# Design review: a three-helix minibinder against the repressor CtsR

The target is the transcriptional regulator CtsR from Tissierellia, a family known for repressing heat-shock genes in Gram-positive bacteria. The binder is an 85-residue minibinder.

Target sequence: MSRSKLSNIIEEFLQDMMSETHDGMIEIQRNVLAEHFDCSPSQINYVLSTRFTPYKGYYIESRRGGGGYIRIIKVTVDEQEEDYRKILMDAVGNSITKDKGRHIVEGLVEEDIISTREARLIMSAIGDRSLSQVGEIDKNTIRASILQNILLIVLEQEG

Starting binder sequence: SLAEEIAVRLAIKLVRLERDIKEKIPENPGDQKIYLEIFNQLMDVYFAIKKYLDKDSEAFRTLMRDVLRLIREFFRVIIEIARRQ

Predicted starting complex, target first:
């Protein structure tokens, strides 16, 4: 990859990080970025010095504490709350088929969020046999309700 | 749709990455290999969002905000761990 093209990718990533902060400030470690992008720390410094200038409203601090890091500062006014949990809850929605439910559960296993044993229990609970006493439309609605409540537990965040 | 399936898969990956930042990193302070593994996966999600999701979609906006928030948290945690050592 050309040095110019890599600089643009690094710049775009850092600008994306800046745009999603509530206080207009991010902190990074040069070596972590350099290792990911397979480049020298000098390339990171080049991007910072040429693309994040005071003329563009950026202020760069190099700090020694915390293992050595760089602080990038720009004044912005933005504060929003978004959560990938909403994506998952919306994907289940108010109605879900067995196949789509299984896809979600399989993804949770693949990422080690739940065990294979837990997945088998969930799939049994939301399966057609467990819901055999209701019509097909009601099955999908009940399946969604069950899976939503399971996701609340699985996705619970305790600080 | 395919875009919805990708969005769900990426959201699930972010669930795990958030757990890694909160648990795996503090359990392995100073382990640069673990740090890089987690950062590479965060970046994989970041680039997957840009590659596969419609930039005007709600899924794009939500997942992009979340992955960037987690990348900020990743750096905050590793810097704080290093500061306390």
């Amino acid at each position: 990859m050309s040095r110019s093209k890599l600089s643009n990718i690094i710049e775009e990533f850092l600008q994306d990080m800046m745009s999603e902060t509530h206080d207009g400030m991010i902190e990074i470690q040069r070596n972590v970025l350099a290792e990911h992008f397979d480049c020298s720390p000098s390339q990171i410094n080049y991007v910072l010095s040429t693309r994040f200038t005071p003329y563009k409203g950026y202020y760069i601090e190099s700090r020694r504490g915390g293992g050595g890091y760089i602080r990038i500062i720009k004044v912005t006014v933005d504060e929003q709350e978004e959560d990938y949990r909403k994506i998952l809850m919306d994907a289940v929605g108010n109605s879900i088929t067995k196949d789509k439910g299984r896809h979600i559960v399989e993804g949770l296993v693949e990422e080690d969020i739940i065990s294979t044993r837990e997945a088998r229990l969930i799939m049994s609970a939301i399966g057609d046999r467990s819901l055999s006493q209701v019509g097909e439309i009601d099955k999908n609605t009940i399946r969604a309700s069950i899976l939503q409540n399971i996701l609340l537990i699985v996705l619970e965040q305790e600080g | 749709s395919l875009a919805e399936e990708i969005a769900v898969r990426l959201a699930i990956k972010l669930v795990r990455l958030e757990r890694d930042i909160k648990e795996k990193i503090p359990e392995n302070p100073g382990d640069q290999k673990i740090y890089l593994e987690i950062f590479n996966q965060l970046m994989d999600v970041y680039f997957a969002i840009k590659k596969y999701l419609d930039k005007d979609s709600e899924a794009f906006r939500t997942l992009m905000r979340d992955v960037l928030r987690l990348i900020r948290e990743f750096f905050r945690v590793i810097i704080e761990i290093a500061r306390r050592q």

Structures and outcomes alike were computed, not measured, so experiments could well disagree.

## The site

The main surface on the target combines helix residues (I9, E12, F13, D16, M17, E20, V32, L33, E35, H36, F37) with a strand and loop region (I26, E27, I28, Q29, G66, Y69). It is a greasy surface edged with acids.

In the starting model, the binder's helices 2 and 3 covered this surface. On helix 2, F39, M43, Y46 and F47 met the target's V32, F13, D16 and F37, while the binder's K50 paired with the target's E12 and D16. On helix 3, L68, I71, R72, F75 and I79 ran from the target's M17 towards Y69. Helix 1 leaned on a separate patch that included the target's Y84, L88 and E111. This design was the first template.

## Helix 2 opposite E35 and H36

The first candidate combined R9E on helix 1 with N40D on helix 2. The binder bearing both swaps was predicted to stick to the target better than the template. Position 9 had no steady target contact before or after. At position 40, asparagine hydrogen-bonded to the target's H36, and aspartate did the same. An acid may suit a histidine partner, but the whole pose also shifted and the swaps were not separated, so neither earned the credit. Both were carried forward.

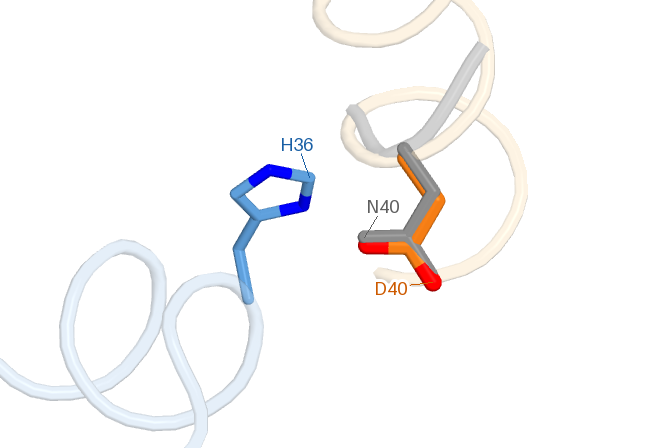
Close-up of N40D beside the target's H36, with the old side chain in gray, the new one in orange and the target in blue. Each close-up shows one of several predicted models, with close polar atoms joined by dashes; the discussion ignores those that don't recur across predictions.

Next came L36H, on the same helix. The interaction between the target and the L36H variant was predicted to be unaffected. Leucine had rested against the target's V32 and E35, and histidine touched the same two residues. Histidine is more polar but can still cover a neighbor, which may be why little changed. The template stayed as it was, with L36.

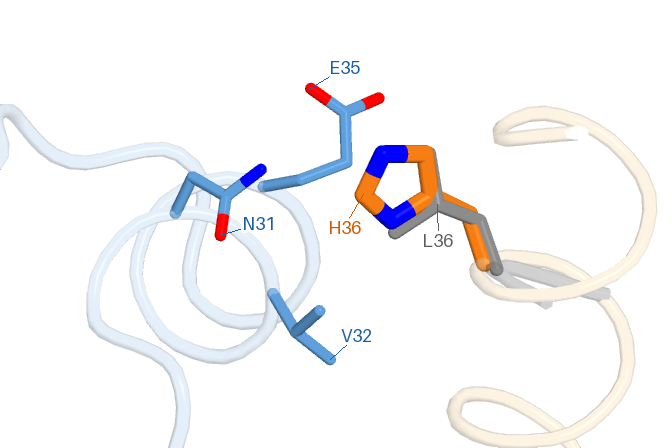
Close-up of L36H, with the target's N31, V32 and E35 drawn.

Another candidate paired L36Y with F39H. Following these swaps, the target was expected to be bound worse than by the template. In the template, L36 touched the target's V32 and E35, and F39 sat against V32, L33 and H36. The variant's modelled pose was too uncertain to say what replaced those contacts. Giving up a greasy ring at position 39 for a more polar one may have cost something, but the pair leaves the blame unassigned. Neither swap was kept.

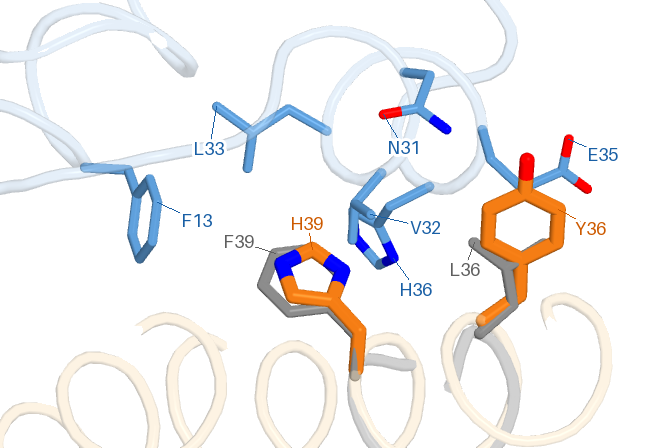
Close-up of L36Y and F39H, with target residues including V32, L33, E35 and H36 drawn.

## Helix 3 over M17, and the rim of helix 2

R72M fell in the middle of helix 3. The binder bearing R72M was predicted to stick to the target better than the template. Arginine had touched the target's M17, T21 and I26, and its side chain had hydrogen-bonded to the backbone of E20. Methionine gave up that hydrogen bond but lay against M17, E20, T21 and I26. An uncharged, greasy side chain probably suits M17 and I26 better than a charged one. M72 joined the template.

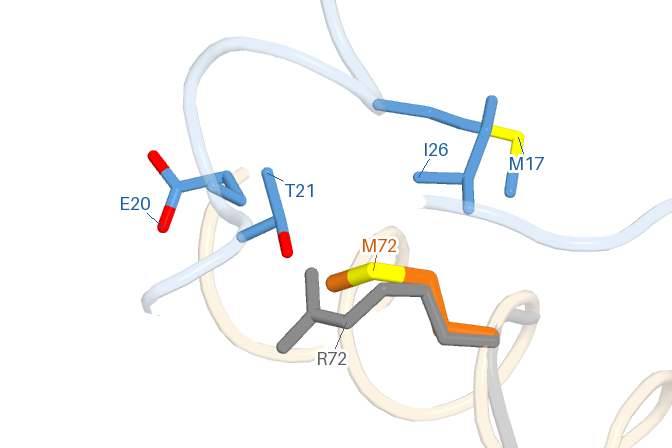
Close-up of R72M, with the target's M17, E20, T21 and I26 drawn.

L2E, near the start of helix 1, was then combined with L36M on helix 2. The interaction between the target and this double variant was predicted to benefit. Position 2 had no steady target contact with either residue. M36 kept the old contacts with the target's V32 and E35 and added H36. Nearby, the binder's M43 gained the target's F37 and R83 gained G66, while F74 lost V32. Methionine's longer, flexible chain may explain the wider reach at position 36, though L2E was never tested apart from it. Both swaps entered the template.

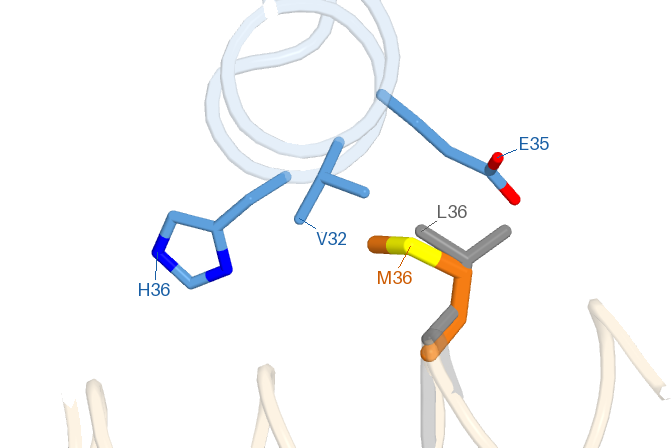
Close-up of L36M, with the target's V32, E35 and H36 drawn.

Y35E changed the residue next door on helix 2. Following Y35E, the target was expected to be bound worse than by the template. Neither tyrosine nor glutamate made a steady contact with the target. The only recorded change was elsewhere, where the binder's R83 no longer touched the target's G66. That is thin evidence, and the contacts do not really explain the result. Y35 stayed.

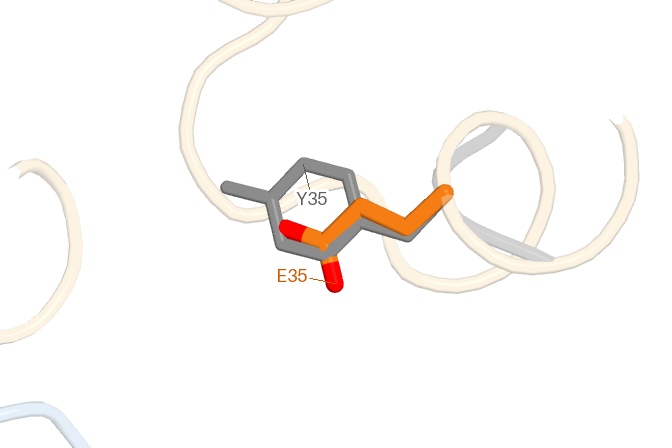
Close-up of Y35E, where no target residue is near enough to be drawn.

M72S returned to the middle of helix 3. The binder bearing M72S was predicted to stick to the target worse than the template. Methionine had covered the target's M17, E20, T21 and I26, whereas serine kept only a faint touch on M17. Serine is small and polar, so it probably left this greasy spot poorly filled. The contact between R83 and the target's G66 also disappeared. M72 was retained.

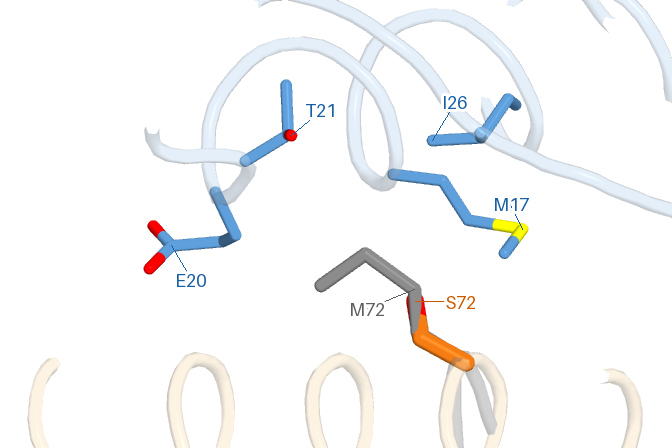
Close-up of M72S, with the target's M17, E20, T21 and I26 drawn.

E23Y on helix 1 was joined with M72R on helix 3. The interaction between the target and this variant was predicted to suffer. Position 23 had no steady target contact before or after. R72 met the target's M17 and T21 and hydrogen-bonded to the backbone of E20, but it no longer lay against I26. Losing greasy cover there may have mattered, although this candidate alone could not rule out a cost from E23Y. The template was unchanged.

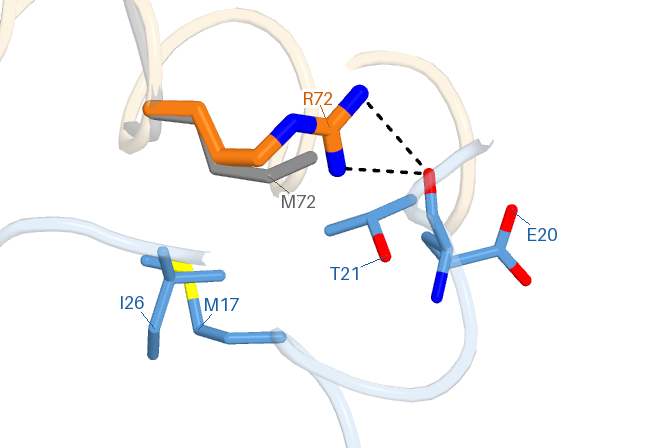
Close-up of M72R from the candidate that also carried E23Y, with the target's M17, E20, T21 and I26 drawn.

## The greasy face of helix 2

F39L and M43L were made together at two contact positions on helix 2. Following these swaps, the target was expected to be bound far worse than by the template. F39 had covered the target's V32, L33 and H36, and L39 reached only V32. M43 had met F13, H36 and F37, and L43 lost F37. Leucine lacks phenylalanine's ring and methionine's length, which fits the thinner coverage. The two losses cannot be weighed separately. F39 and M43 stayed in place.

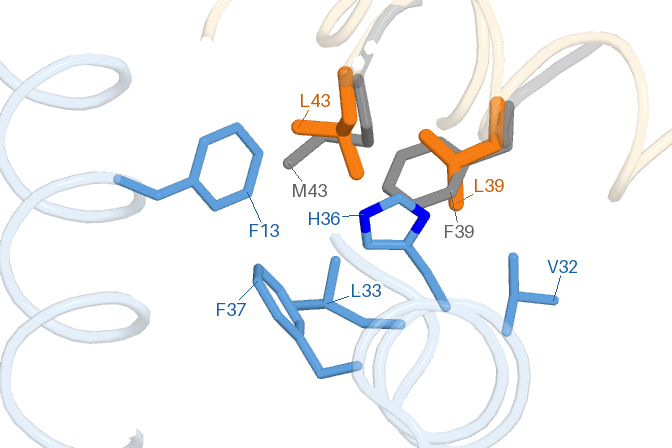
Close-up of F39L and M43L, with the target's F13, V32, L33, H36 and F37 drawn.

M72R was then made alone. The binder bearing M72R was predicted to stick to the target worse than the template. Arginine recovered the hydrogen bond to the backbone of the target's E20 and still touched T21 and I26, but it lost M17. One polar contact apparently did not repay the loss of methionine's greasy cover. With no other swap present, this result belonged to position 72. Methionine remained.

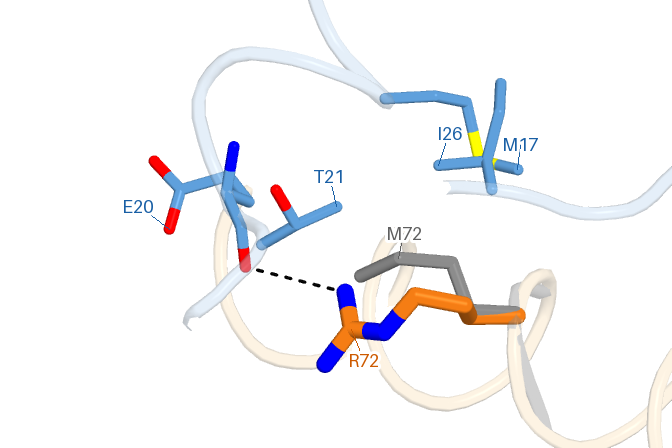
Close-up of M72R made alone, with the target's M17, E20, T21 and I26 drawn.

Y46W replaced one aromatic residue with a larger one, further along helix 2. The interaction between the target and the Y46W variant was predicted to suffer. Tryptophan kept tyrosine's contacts with the target's F13 and D16, including a hydrogen bond to D16, and added E12. Yet the binder's M43 and F47 both lost the target's F37. The bulkier side chain may have disturbed its neighbors, so that its own extra contact brought no net gain. Y46 was kept.

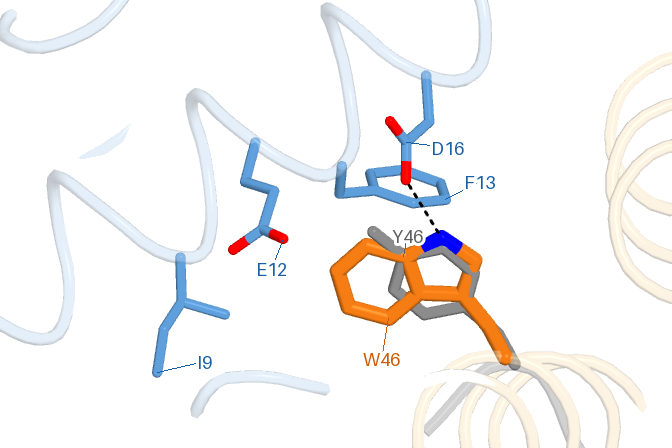
Close-up of Y46W, with the target's I9, E12, F13 and D16 drawn.

M36L on helix 2 was combined with I78L on helix 3. Following these swaps, the target was expected to be bound worse than by the template. L36 still met the target's V32 and E35 but lost H36, and the binder's M43 lost F37. At position 78, both isoleucine and leucine rested on the target's Q29. Leucine's shorter reach at position 36 is a plausible cause, but I78L was not tested alone. Both original residues stayed.

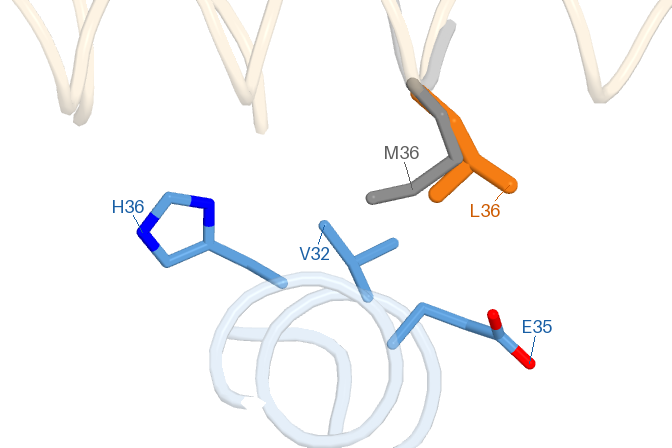
Close-up of M36L, with the target's V32, E35 and H36 drawn.

## Helix 1 and the surroundings of H36

K24R exchanged one basic residue for another on helix 1. The binder bearing K24R was predicted to stick to the target as well as the template. Neither side chain had a steady target contact. The binder's R83 lost its touch on the target's G66, with no clear effect on the outcome. Keeping the positive charge at a position away from the target plausibly changed little. K24 stayed in the template.

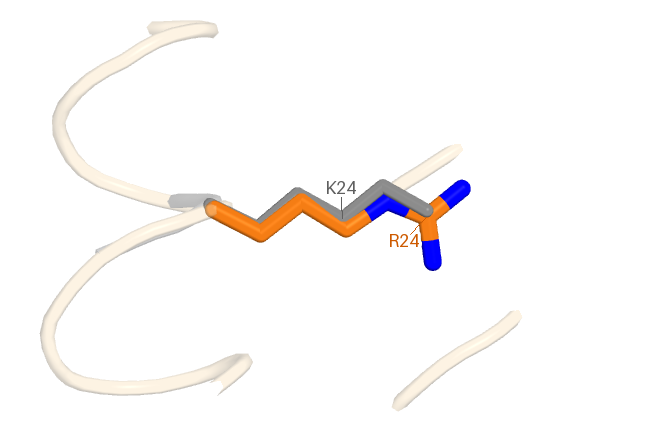
Close-up of K24R, where no target residue is near enough to be drawn.

D40F on helix 2 came with F74M on helix 3. The interaction between the target and this variant was predicted to suffer badly. D40 had hydrogen-bonded to the target's H36, while F40 merely lay against it. F74 had only a marginal contact with the target's V32, and M74 had no steady one. The binder's F75 gained L33, but M43 lost F37. Losing the polar link to H36 may have hurt, though the two swaps were not separated. D40 and F74 were retained.

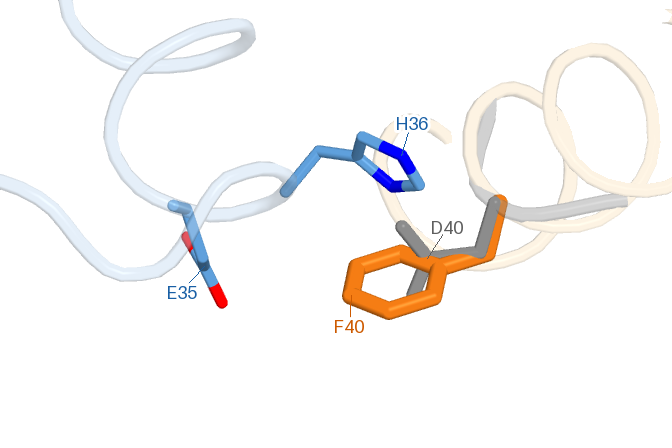
Close-up of D40F, with the target's E35 and H36 drawn.

M36E and F47Y altered two contact positions on helix 2. Following these swaps, the target was expected to be bound far worse than by the template. M36 had covered the target's V32, E35 and H36, whereas E36 touched only E35, another acid. F47 had sat against I9 and F37, and Y47 lost both while hydrogen-bonding to H36. Repulsion between the two acids and lost greasy contact are both plausible causes, with no way to apportion them. The template kept M36 and F47.

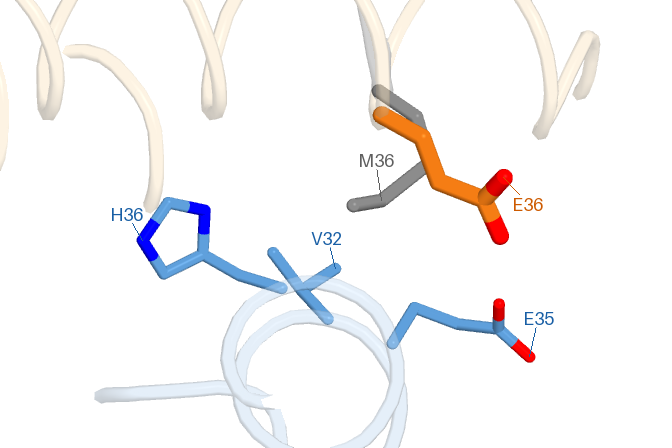
Close-up of M36E, with the target's V32, E35 and H36 drawn.

V8E placed an acid on helix 1. The binder bearing V8E was predicted to stick to the target better than the template. Neither valine nor glutamate had a steady target contact, and the only recorded change was the loss of the touch between the binder's R83 and the target's G66. The contacts therefore do not account for the gain. Because V8E was made alone, the improvement can at least be assigned to it. E8 was carried forward.

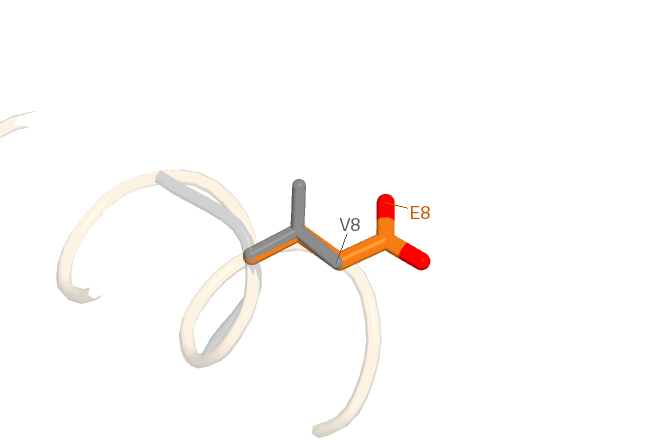
Close-up of V8E, where no target residue is near enough to be drawn.

## Y46 and the strand side of helix 3

Y46V on helix 2 was paired with F75I on helix 3. The interaction between the target and this variant was predicted to suffer badly. Y46 had touched the target's F13 and D16 and hydrogen-bonded to D16, while F75 had covered E27, I28, Q29 and V32. The variant's pose was not dependable enough to read new contacts from it. Valine cannot form tyrosine's side-chain hydrogen bond, and both swaps removed an aromatic ring, so either could have contributed. Y46 and F75 stayed.

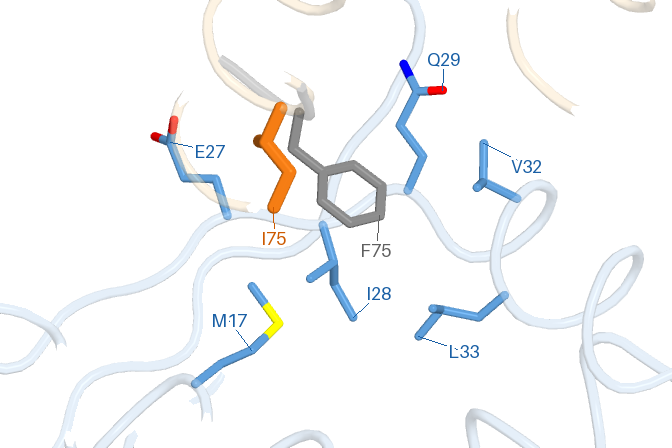
Close-up of F75I laid onto the earlier design's pose, with target residues including E27, I28, Q29 and V32 drawn.

R83Q lay near the end of helix 3. Following R83Q, the target was expected to be bound as well as by the template. Arginine had hydrogen-bonded to the target's Y69, and glutamine did too. Both side chains are polar, and the shared hydrogen bond may explain the even result. R83 remained.

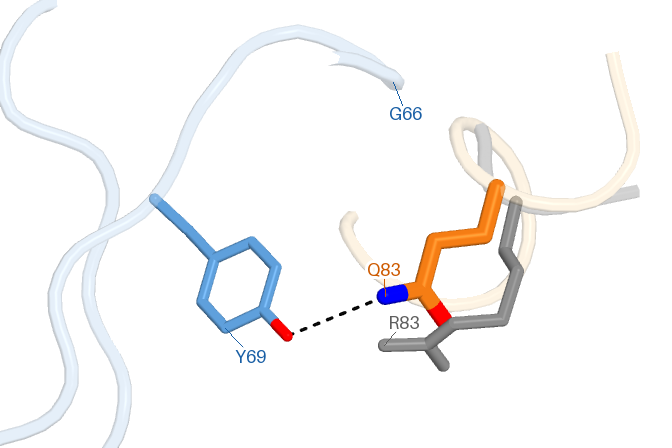
Close-up of R83Q, with the target's G66 and Y69 drawn.

## The finished interface

The overall best was the V8E candidate, which carried L2E, V8E, R9E, L36M, N40D and R72M. It was predicted to bind far better than the starting design. Its modelled interface was confident and ran along helices 2 and 3. The helix 1 contacts of the starting model were absent from it.

Final binder sequence: SEAEEIAEELAIKLVRLERDIKEKIPENPGDQKIYMEIFDQLMDVYFAIKKYLDKDSEAFRTLMRDVLRLIMEFFRVIIEIARRQ

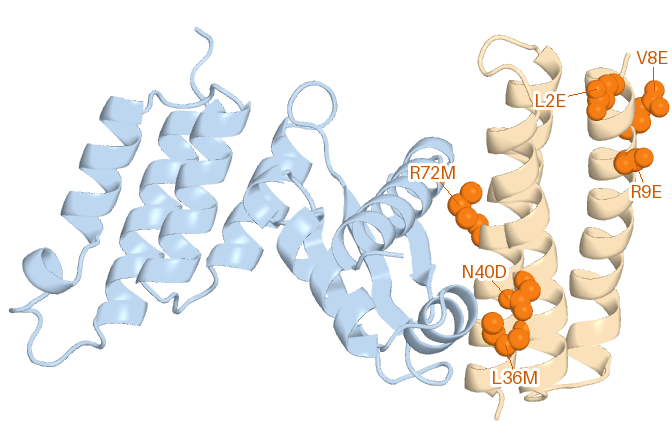
The whole final complex, with the target in pale blue, the binder in pale orange and the side chains that differ from the start shown as orange spheres.

## What this target wants from a binder

The predictions favored a greasy, well-filled face on helices 2 and 3, with polar groups placed where the target offers a partner.

The clearest lesson came from position 72, opposite the target's M17 and E20. Methionine beat both arginine and serine there in single swaps. A long, uncharged side chain was favored, and a hydrogen bond to E20's backbone was no substitute.

On helix 2, the predictions favored phenylalanine at 39 and 47 and methionine at 43, against the target's V32, H36, I9, F13 and F37. Every swap at these positions lost ground, but always alongside another swap. Methionine also looked best at 36, again only from paired swaps, and an acid there faced the target's E35. Tyrosine suited 46: tryptophan was worse on its own, and valine failed in a pair. Aspartate at 40 kept a hydrogen bond to the target's H36, though its own share of the gain is unproven.

On helix 3, F75 covered the strand region and is best kept aromatic, with the caution that it was tested only together with Y46V. Position 83 accepted arginine or glutamine, both of which reached the target's Y69. The binder's K50, near the target's E12 and D16, and its L68, I71 and I79 were never varied. They held contacts in the final model and are sensible to preserve.

Positions without target contact still need testing. V8E helped, K24R was neutral and Y35E hurt, and the contacts explained neither the gain nor the loss. What the predictions advise against is trimming the greasy face, placing an acid beside E35, or judging a swap only by the contacts it adds.